The target is a STAS domain-containing protein from Sporomusa.

Target sequence: MTLQIRSNEEKVDLLIEGDIYEEHAECLRDMTFSYARRGIKKLDIQLCSTYYISSKGKQCLRLMKDTLDGQGVQVLFKPKL

Starting minibinder sequence: KKKKKRDLTIFLQLGGGPLKLSPENASQSFESFKRRAIEELKKSGASAEAIREVLRILKYFKKFLF

All structures and binding outcomes here were computed rather than measured.

The first mutant combined Phe11Asn in the binder's first strand with Ile57Met in its second helix. The starting design had no reliable pose, so neither old residue had assignable contacts. Predicted affinity turned out lower. The mutant could not be placed either, leaving the loss unexplained.

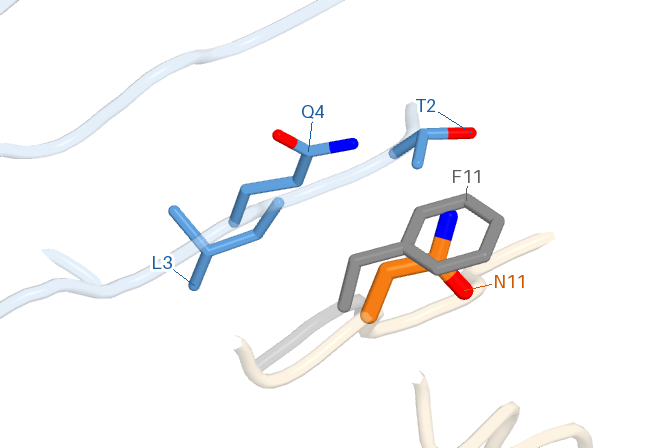
Phe11Asn with target Thr2, Leu3 and Gln4, showing the old side chain in gray, the new in orange and target residues in blue. Throughout, dashed lines are the polar contacts of just the one model drawn; the description keeps to bonds found in a majority of the models.

Leu8Tyr and Glu53Gln changed the same strand and helix of the starting design, again with the original contacts unknown. There was reason to expect weaker binding. No dependable pose emerged to suggest why.

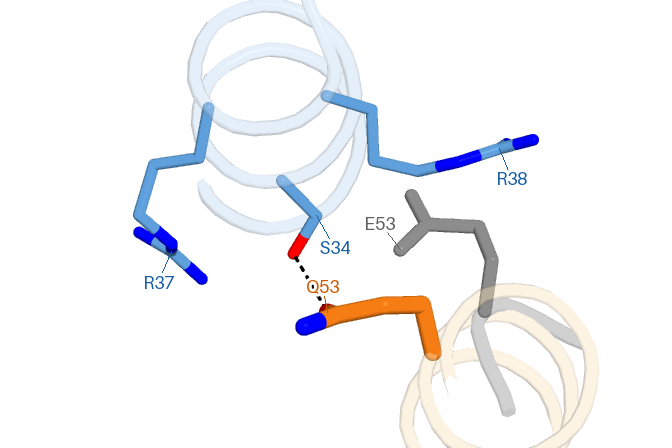
Glu53Gln with target Ser34, Arg37 and Arg38, the old binder overlaid on the new pose.

Arg6Glu, in a loop, and Phe61Trp, in the second helix, also replaced residues with no known partners. Modelled affinity improved, and this became the running best. The binder now had a defined pose, with Trp61 against target Met1, Leu3, Cys27, Leu28 and Met31, while Glu6 only grazed Met1. The larger ring plausibly filled a hydrophobic groove between the target's strand and helix, though the edits were not separated.

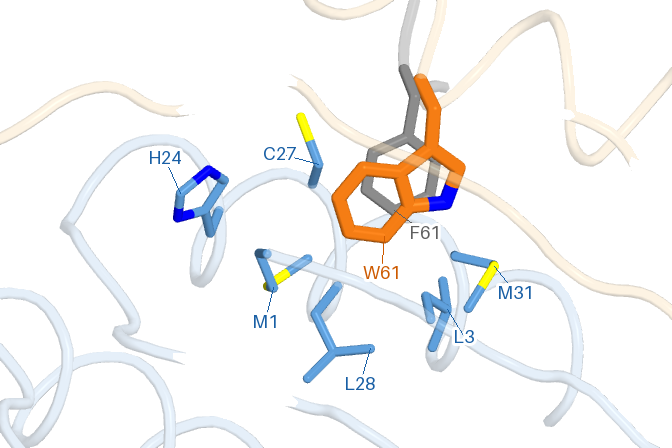
Phe61Trp with target Met1, Leu3, His24, Cys27, Leu28 and Met31.

Tyr60Ile replaced a helix residue that lay against target Asp30, Met31 and Ser34 and hydrogen-bonded to the serine. The prediction put it ahead of the running best, and it was kept. Ile60 contacted target Cys27, Asp30 and Met31, while binder Glu53 traded a salt bridge with target Arg38 for a hydrogen bond to target Ser7. A compact aliphatic group probably suited the nonpolar cysteine and methionine better.

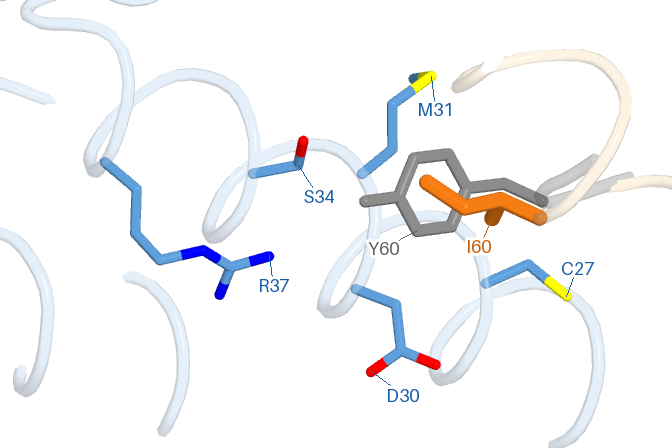
Tyr60Ile with target Cys27, Asp30, Met31, Ser34 and Arg37.

Ile57Thr and Phe64Tyr altered two helix residues, the first resting on target Ile5 and the second on target Glu23, His24 and Cys27. This binder was predicted to grip worse. Thr57 met target Met31 instead, and Tyr64 moved onto target Glu26, Cys27 and Asp30, hydrogen-bonding to Arg29 and Asp30. Either added hydroxyl may have drawn the helix away from a better fit.

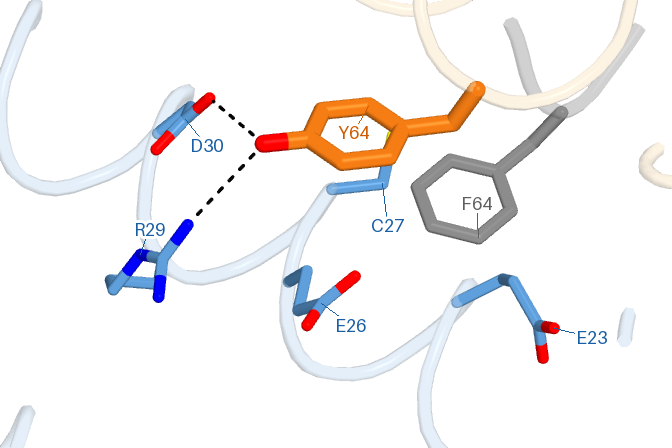
Phe64Tyr with target Glu23, Glu26, Cys27, Arg29 and Asp30, the old binder overlaid on the new pose.

Lys4Ser and Ala26Pro changed loop residues with no lasting target contact. Computed affinity turned out higher, and both were carried forward. Neither new residue engaged the target, so contacts did not explain the gain. Proline may have stiffened its loop, but that is conjecture.

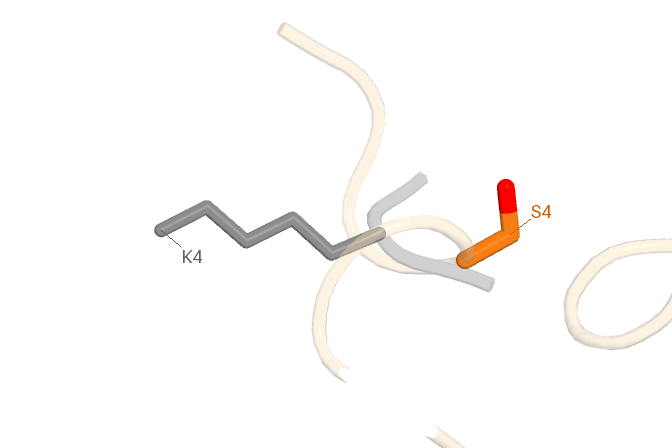
Lys4Ser, with no target residue near enough to draw.

Phe64Tyr was then made alone, on the ring that touched target Glu23, His24 and Cys27. Binding was expected to weaken. Tyr64 again hydrogen-bonded to target Arg29 and Asp30, and the pose shifted. Binder Lys63 gained a salt bridge to target Asp30, but binder Leu8, Thr9 and Ile10 lost contacts with target Met1 or Leu3. The new polar bonds apparently did not repay what the strand gave up.

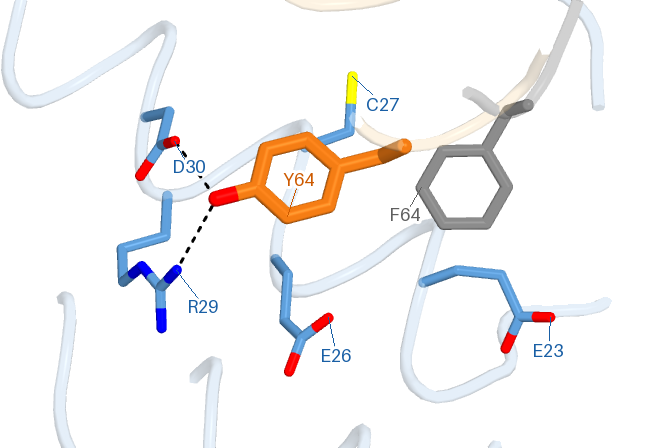
Phe64Tyr with target Glu23, Glu26, Cys27, Arg29 and Asp30, the old binder superimposed on the new pose.

Asp7Gly and Lys63Tyr replaced a loop residue whose backbone bonded to that of target Met1 and a helix residue that brushed target Cys27. Predicted affinity was essentially unchanged, and neither edit was kept. Gly7 retained the hydrogen bond, which needs no side chain, and Tyr63 made no persistent contact, so both old side chains probably contributed little.

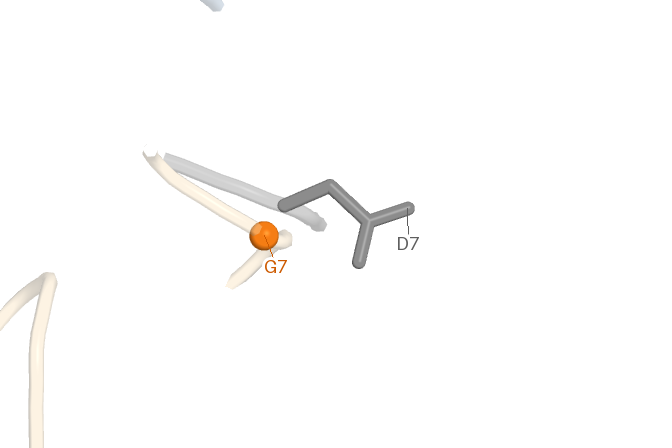
Asp7Gly, with no target residue near enough to draw.

Asp7Trp changed that same loop residue, alongside Trp61Asn at the ring touching target Met1, Leu3, His24, Cys27, Leu28 and Met31. The prediction placed this mutant far behind the running best. It had no reliable pose. A small polar asparagine would likely leave the groove empty, although Trp7 could also have hurt.

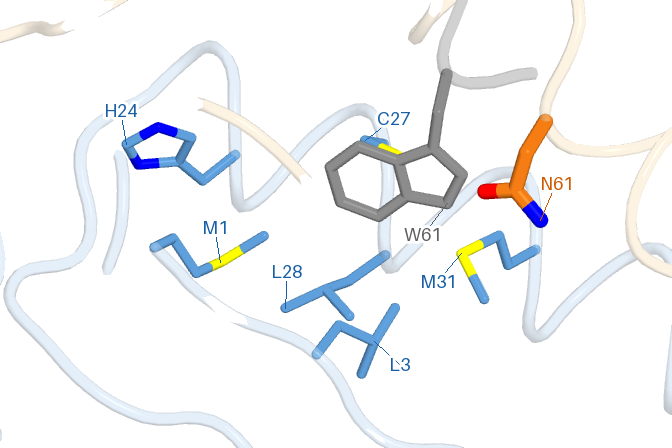
Trp61Asn with target Met1, Leu3, His24, Cys27, Leu28 and Met31.

Leu8Pro replaced a strand residue that leaned on target Met1. The modelled grip was far worse. The binder could no longer be placed with confidence, perhaps because proline both removed leucine's packing and distorted the strand.

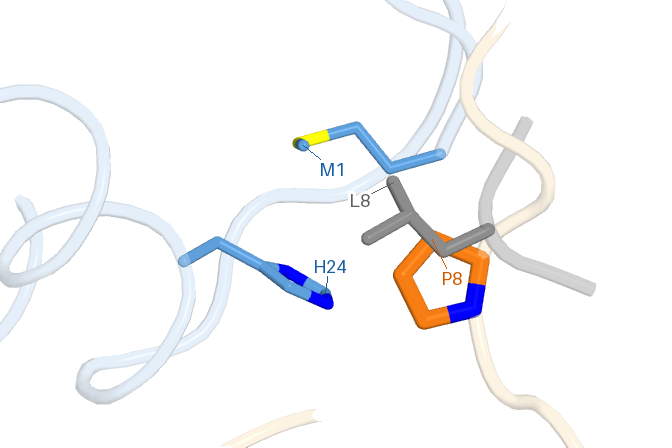
Leu8Pro with target Met1 and His24.

Leu8Tyr put an aromatic ring at that same contact with target Met1. Predicted affinity turned out much lower. Tyr8 found no stable partner, the pose shifted, and binder Glu53 went from target Ser7 back to Arg38. Tyrosine is comfortable in strands, so leucine's particular fit seemed to matter as well as backbone shape.

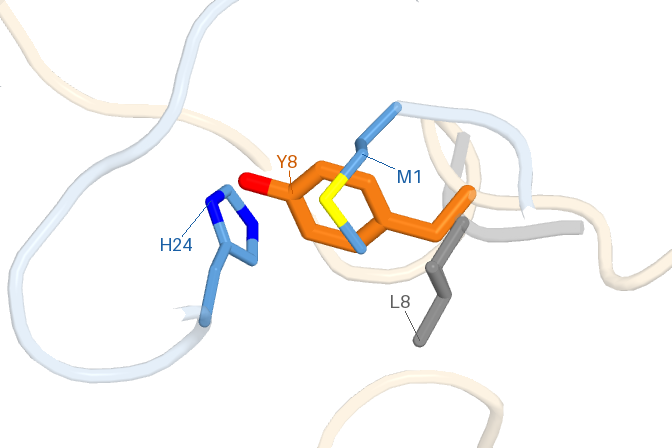
Leu8Tyr with target Met1 and His24.

Ile10Val and Gln13Thr shortened two strand residues. Ile10 had rested on target Leu3, while Gln13 lay against target Ile5 and Arg6 and bonded to the Ile5 backbone. There was reason to expect much weaker binding. Val10 still reached target Leu3, but Thr13 lost the backbone bond and only skimmed its partners. That suggested fraying at position 13, without clearing the valine.

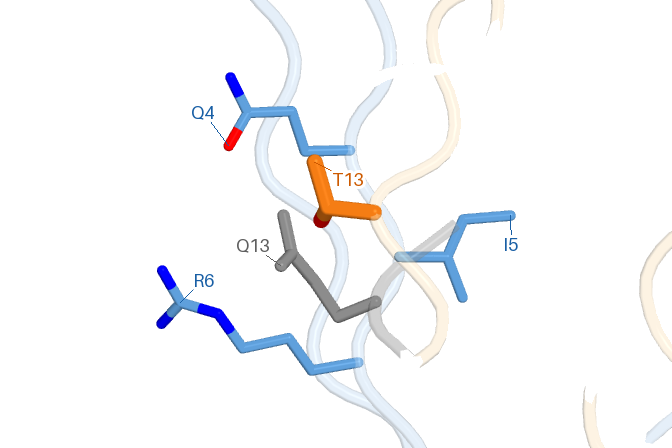
Gln13Thr with target Gln4, Ile5 and Arg6.

Phe11Ile changed a strand residue that covered target Thr2 and Gln4 and made backbone hydrogen bonds with target Leu3 and Ile5. Computed affinity stayed about the same, and Phe11 remained. Ile11 kept all but the Thr2 contact, and binder Gln13 gained a hydrogen bond to target Gln4. Backbone pairing probably mattered more here than the ring.

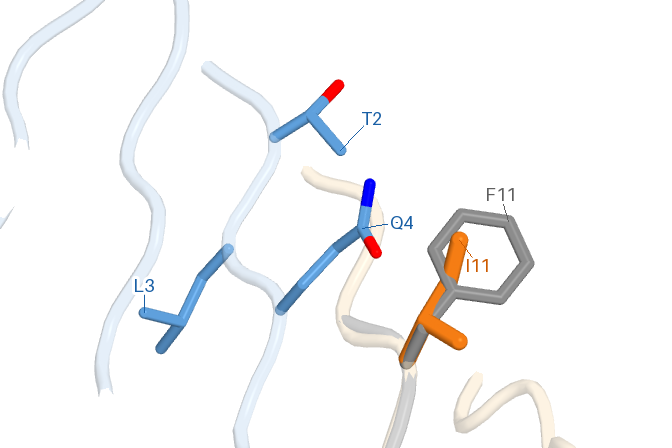
Phe11Ile with target Thr2, Leu3 and Gln4.

Ile57Met and Phe64Lys replaced the helix isoleucine that sat on target Ile5 and the ring that met target Glu23, His24 and Cys27. If tested, this mutant would be expected to fall far behind the running best. No trustworthy pose remained. Lysine may have been a poor substitute for the flat nonpolar ring despite the nearby glutamate, or flexible methionine may have fitted Ile5 less snugly.

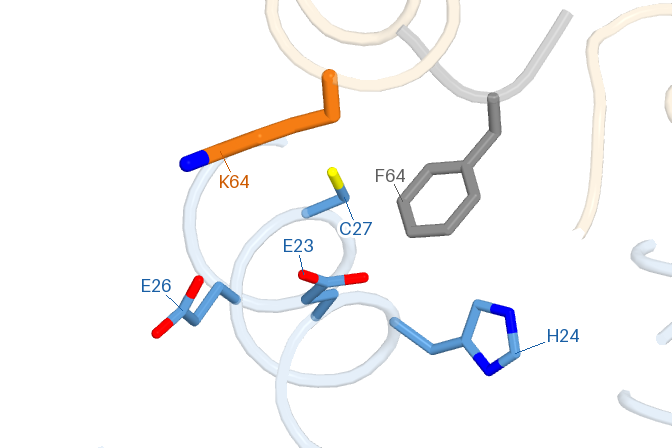
Phe64Lys with target Glu23, His24, Glu26 and Cys27, the mutant overlaid on the earlier design's pose.

Leu14Arg changed a loop residue with no regular partner, and Arg56Gln a helix arginine pressed against target Arg38. This binder was predicted to grip better, and it became the running best. Gln56 settled on target Ser34, Arg14 grazed target Ser7, and binder Gln13 gained a backbone bond to that Ser7. Relief of repulsion between the arginines, longer strand pairing, or both could account for it.

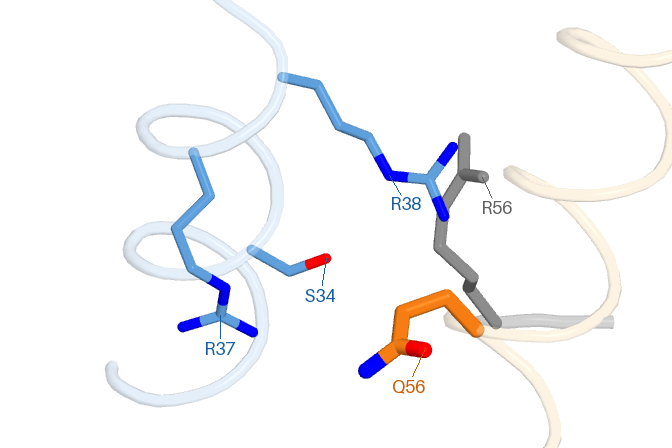
Arg56Gln with target Ser34, Arg37 and Arg38.

Asp7Lys reversed the charge of the loop residue bonded to the backbone of target Met1, while Arg36Thr changed a first-helix residue with no lasting target contact. Modelled affinity turned out about the same, and neither edit was kept. Lys7 only brushed Met1 and Thr36 stayed out of the interface, suggesting that even the backbone bond at position 7 was dispensable.

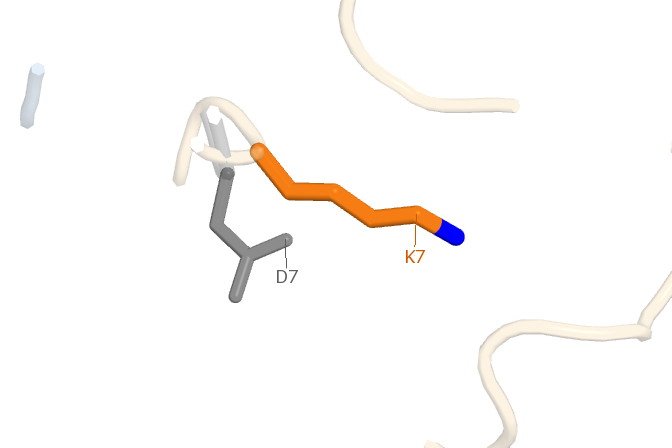
Asp7Lys, with no target residue near enough to draw.

Thr9Arg and Leu12Glu put charges into the strand, where Thr9 had paired with the backbone of target Met1 and Leu3, and Leu12 had rested on target Ile5. There was reason to expect far weaker binding. The mutant could not be reliably placed. A carboxylate against nonpolar Ile5 would likely be costly, as might losing a strand-favoring threonine, but neither edit was made alone.

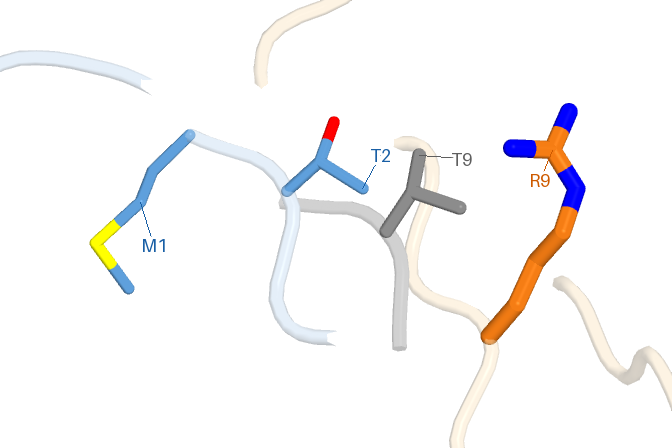
Thr9Arg with target Met1 and Thr2, the mutant superimposed on the earlier design's pose.

Thr9Leu changed that same backbone partner of target Met1 and Leu3, together with Ile57Phe at the helix contact with target Ile5. Predicted affinity was greatly reduced. Again no dependable pose emerged. Leucine lacks the beta branch that may have held the strand extended, and phenylalanine may have crowded Ile5, so either could have been responsible.

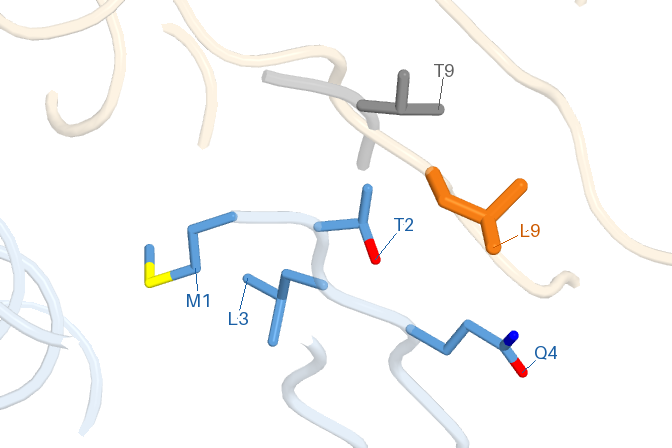
Thr9Leu with target Met1, Thr2, Leu3 and Gln4.

Leu8Gln swapped the strand leucine on target Met1 for a polar residue of similar size. The prediction left it far behind the running best. Gln8 only skimmed target Met1 and His24, and binder Gln56 lost target Ser34, although binder Arg14 gained a hydrogen bond to target Ser7. Together with the proline and tyrosine mutants, this pointed to a need for well-fitted aliphatic packing at position 8.

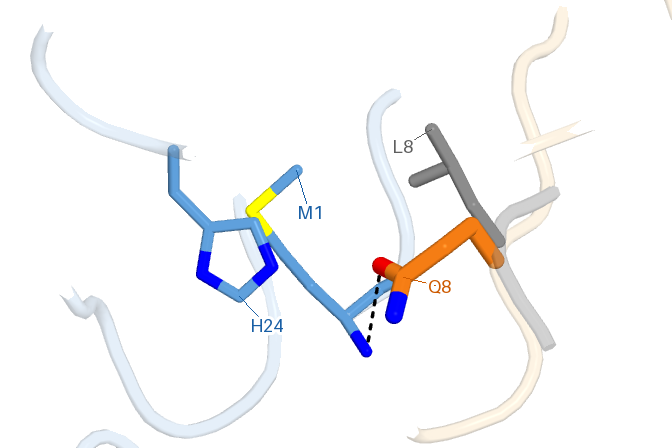
Leu8Gln with target Met1 and His24.

The overall best design carried Lys4Ser, Arg6Glu, Leu14Arg, Ala26Pro, Arg56Gln, Tyr60Ile and Phe61Trp. It was predicted to bind far better than the start, with a confidently modelled interface.

Final sequence: KKKSKEDLTIFLQRGGGPLKLSPENPSQSFESFKRRAIEELKKSGASAEAIREVLQILKIWKKFLF

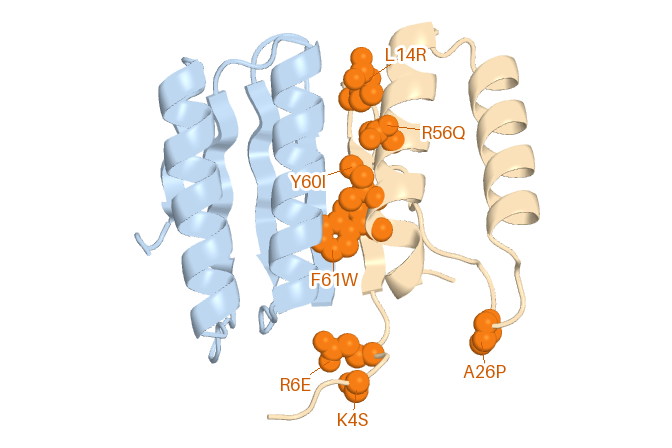
The final complex, with the target in pale blue, the binder in pale orange and side chains that differ from the start as orange spheres.

The predictions favored a binder that pairs a strand with target Met1 to Ser7, chiefly through the backbones of binder positions 9, 11 and 13. Along it they preferred leucine at 8 against target Met1 and accepted phenylalanine or isoleucine at 11. On evidence from paired edits only, they also favored keeping Thr9, Gln13 and the aliphatic Ile10 and Leu12, which cover target Leu3 and Ile5.

On the binder's second helix, they favored tryptophan at 61 in the hydrophobic groove, isoleucines at 57 and 60, phenylalanine at 64, and probably a neutral residue at 56 near target Arg38, with binder Glu53 hydrogen-bonding to target Ser7 and Tyr35. They argued against proline, tyrosine or glutamine at 8 and tyrosine at 60 or 64, and less directly against charges at 9, 12 or 64 and a small polar residue at 61.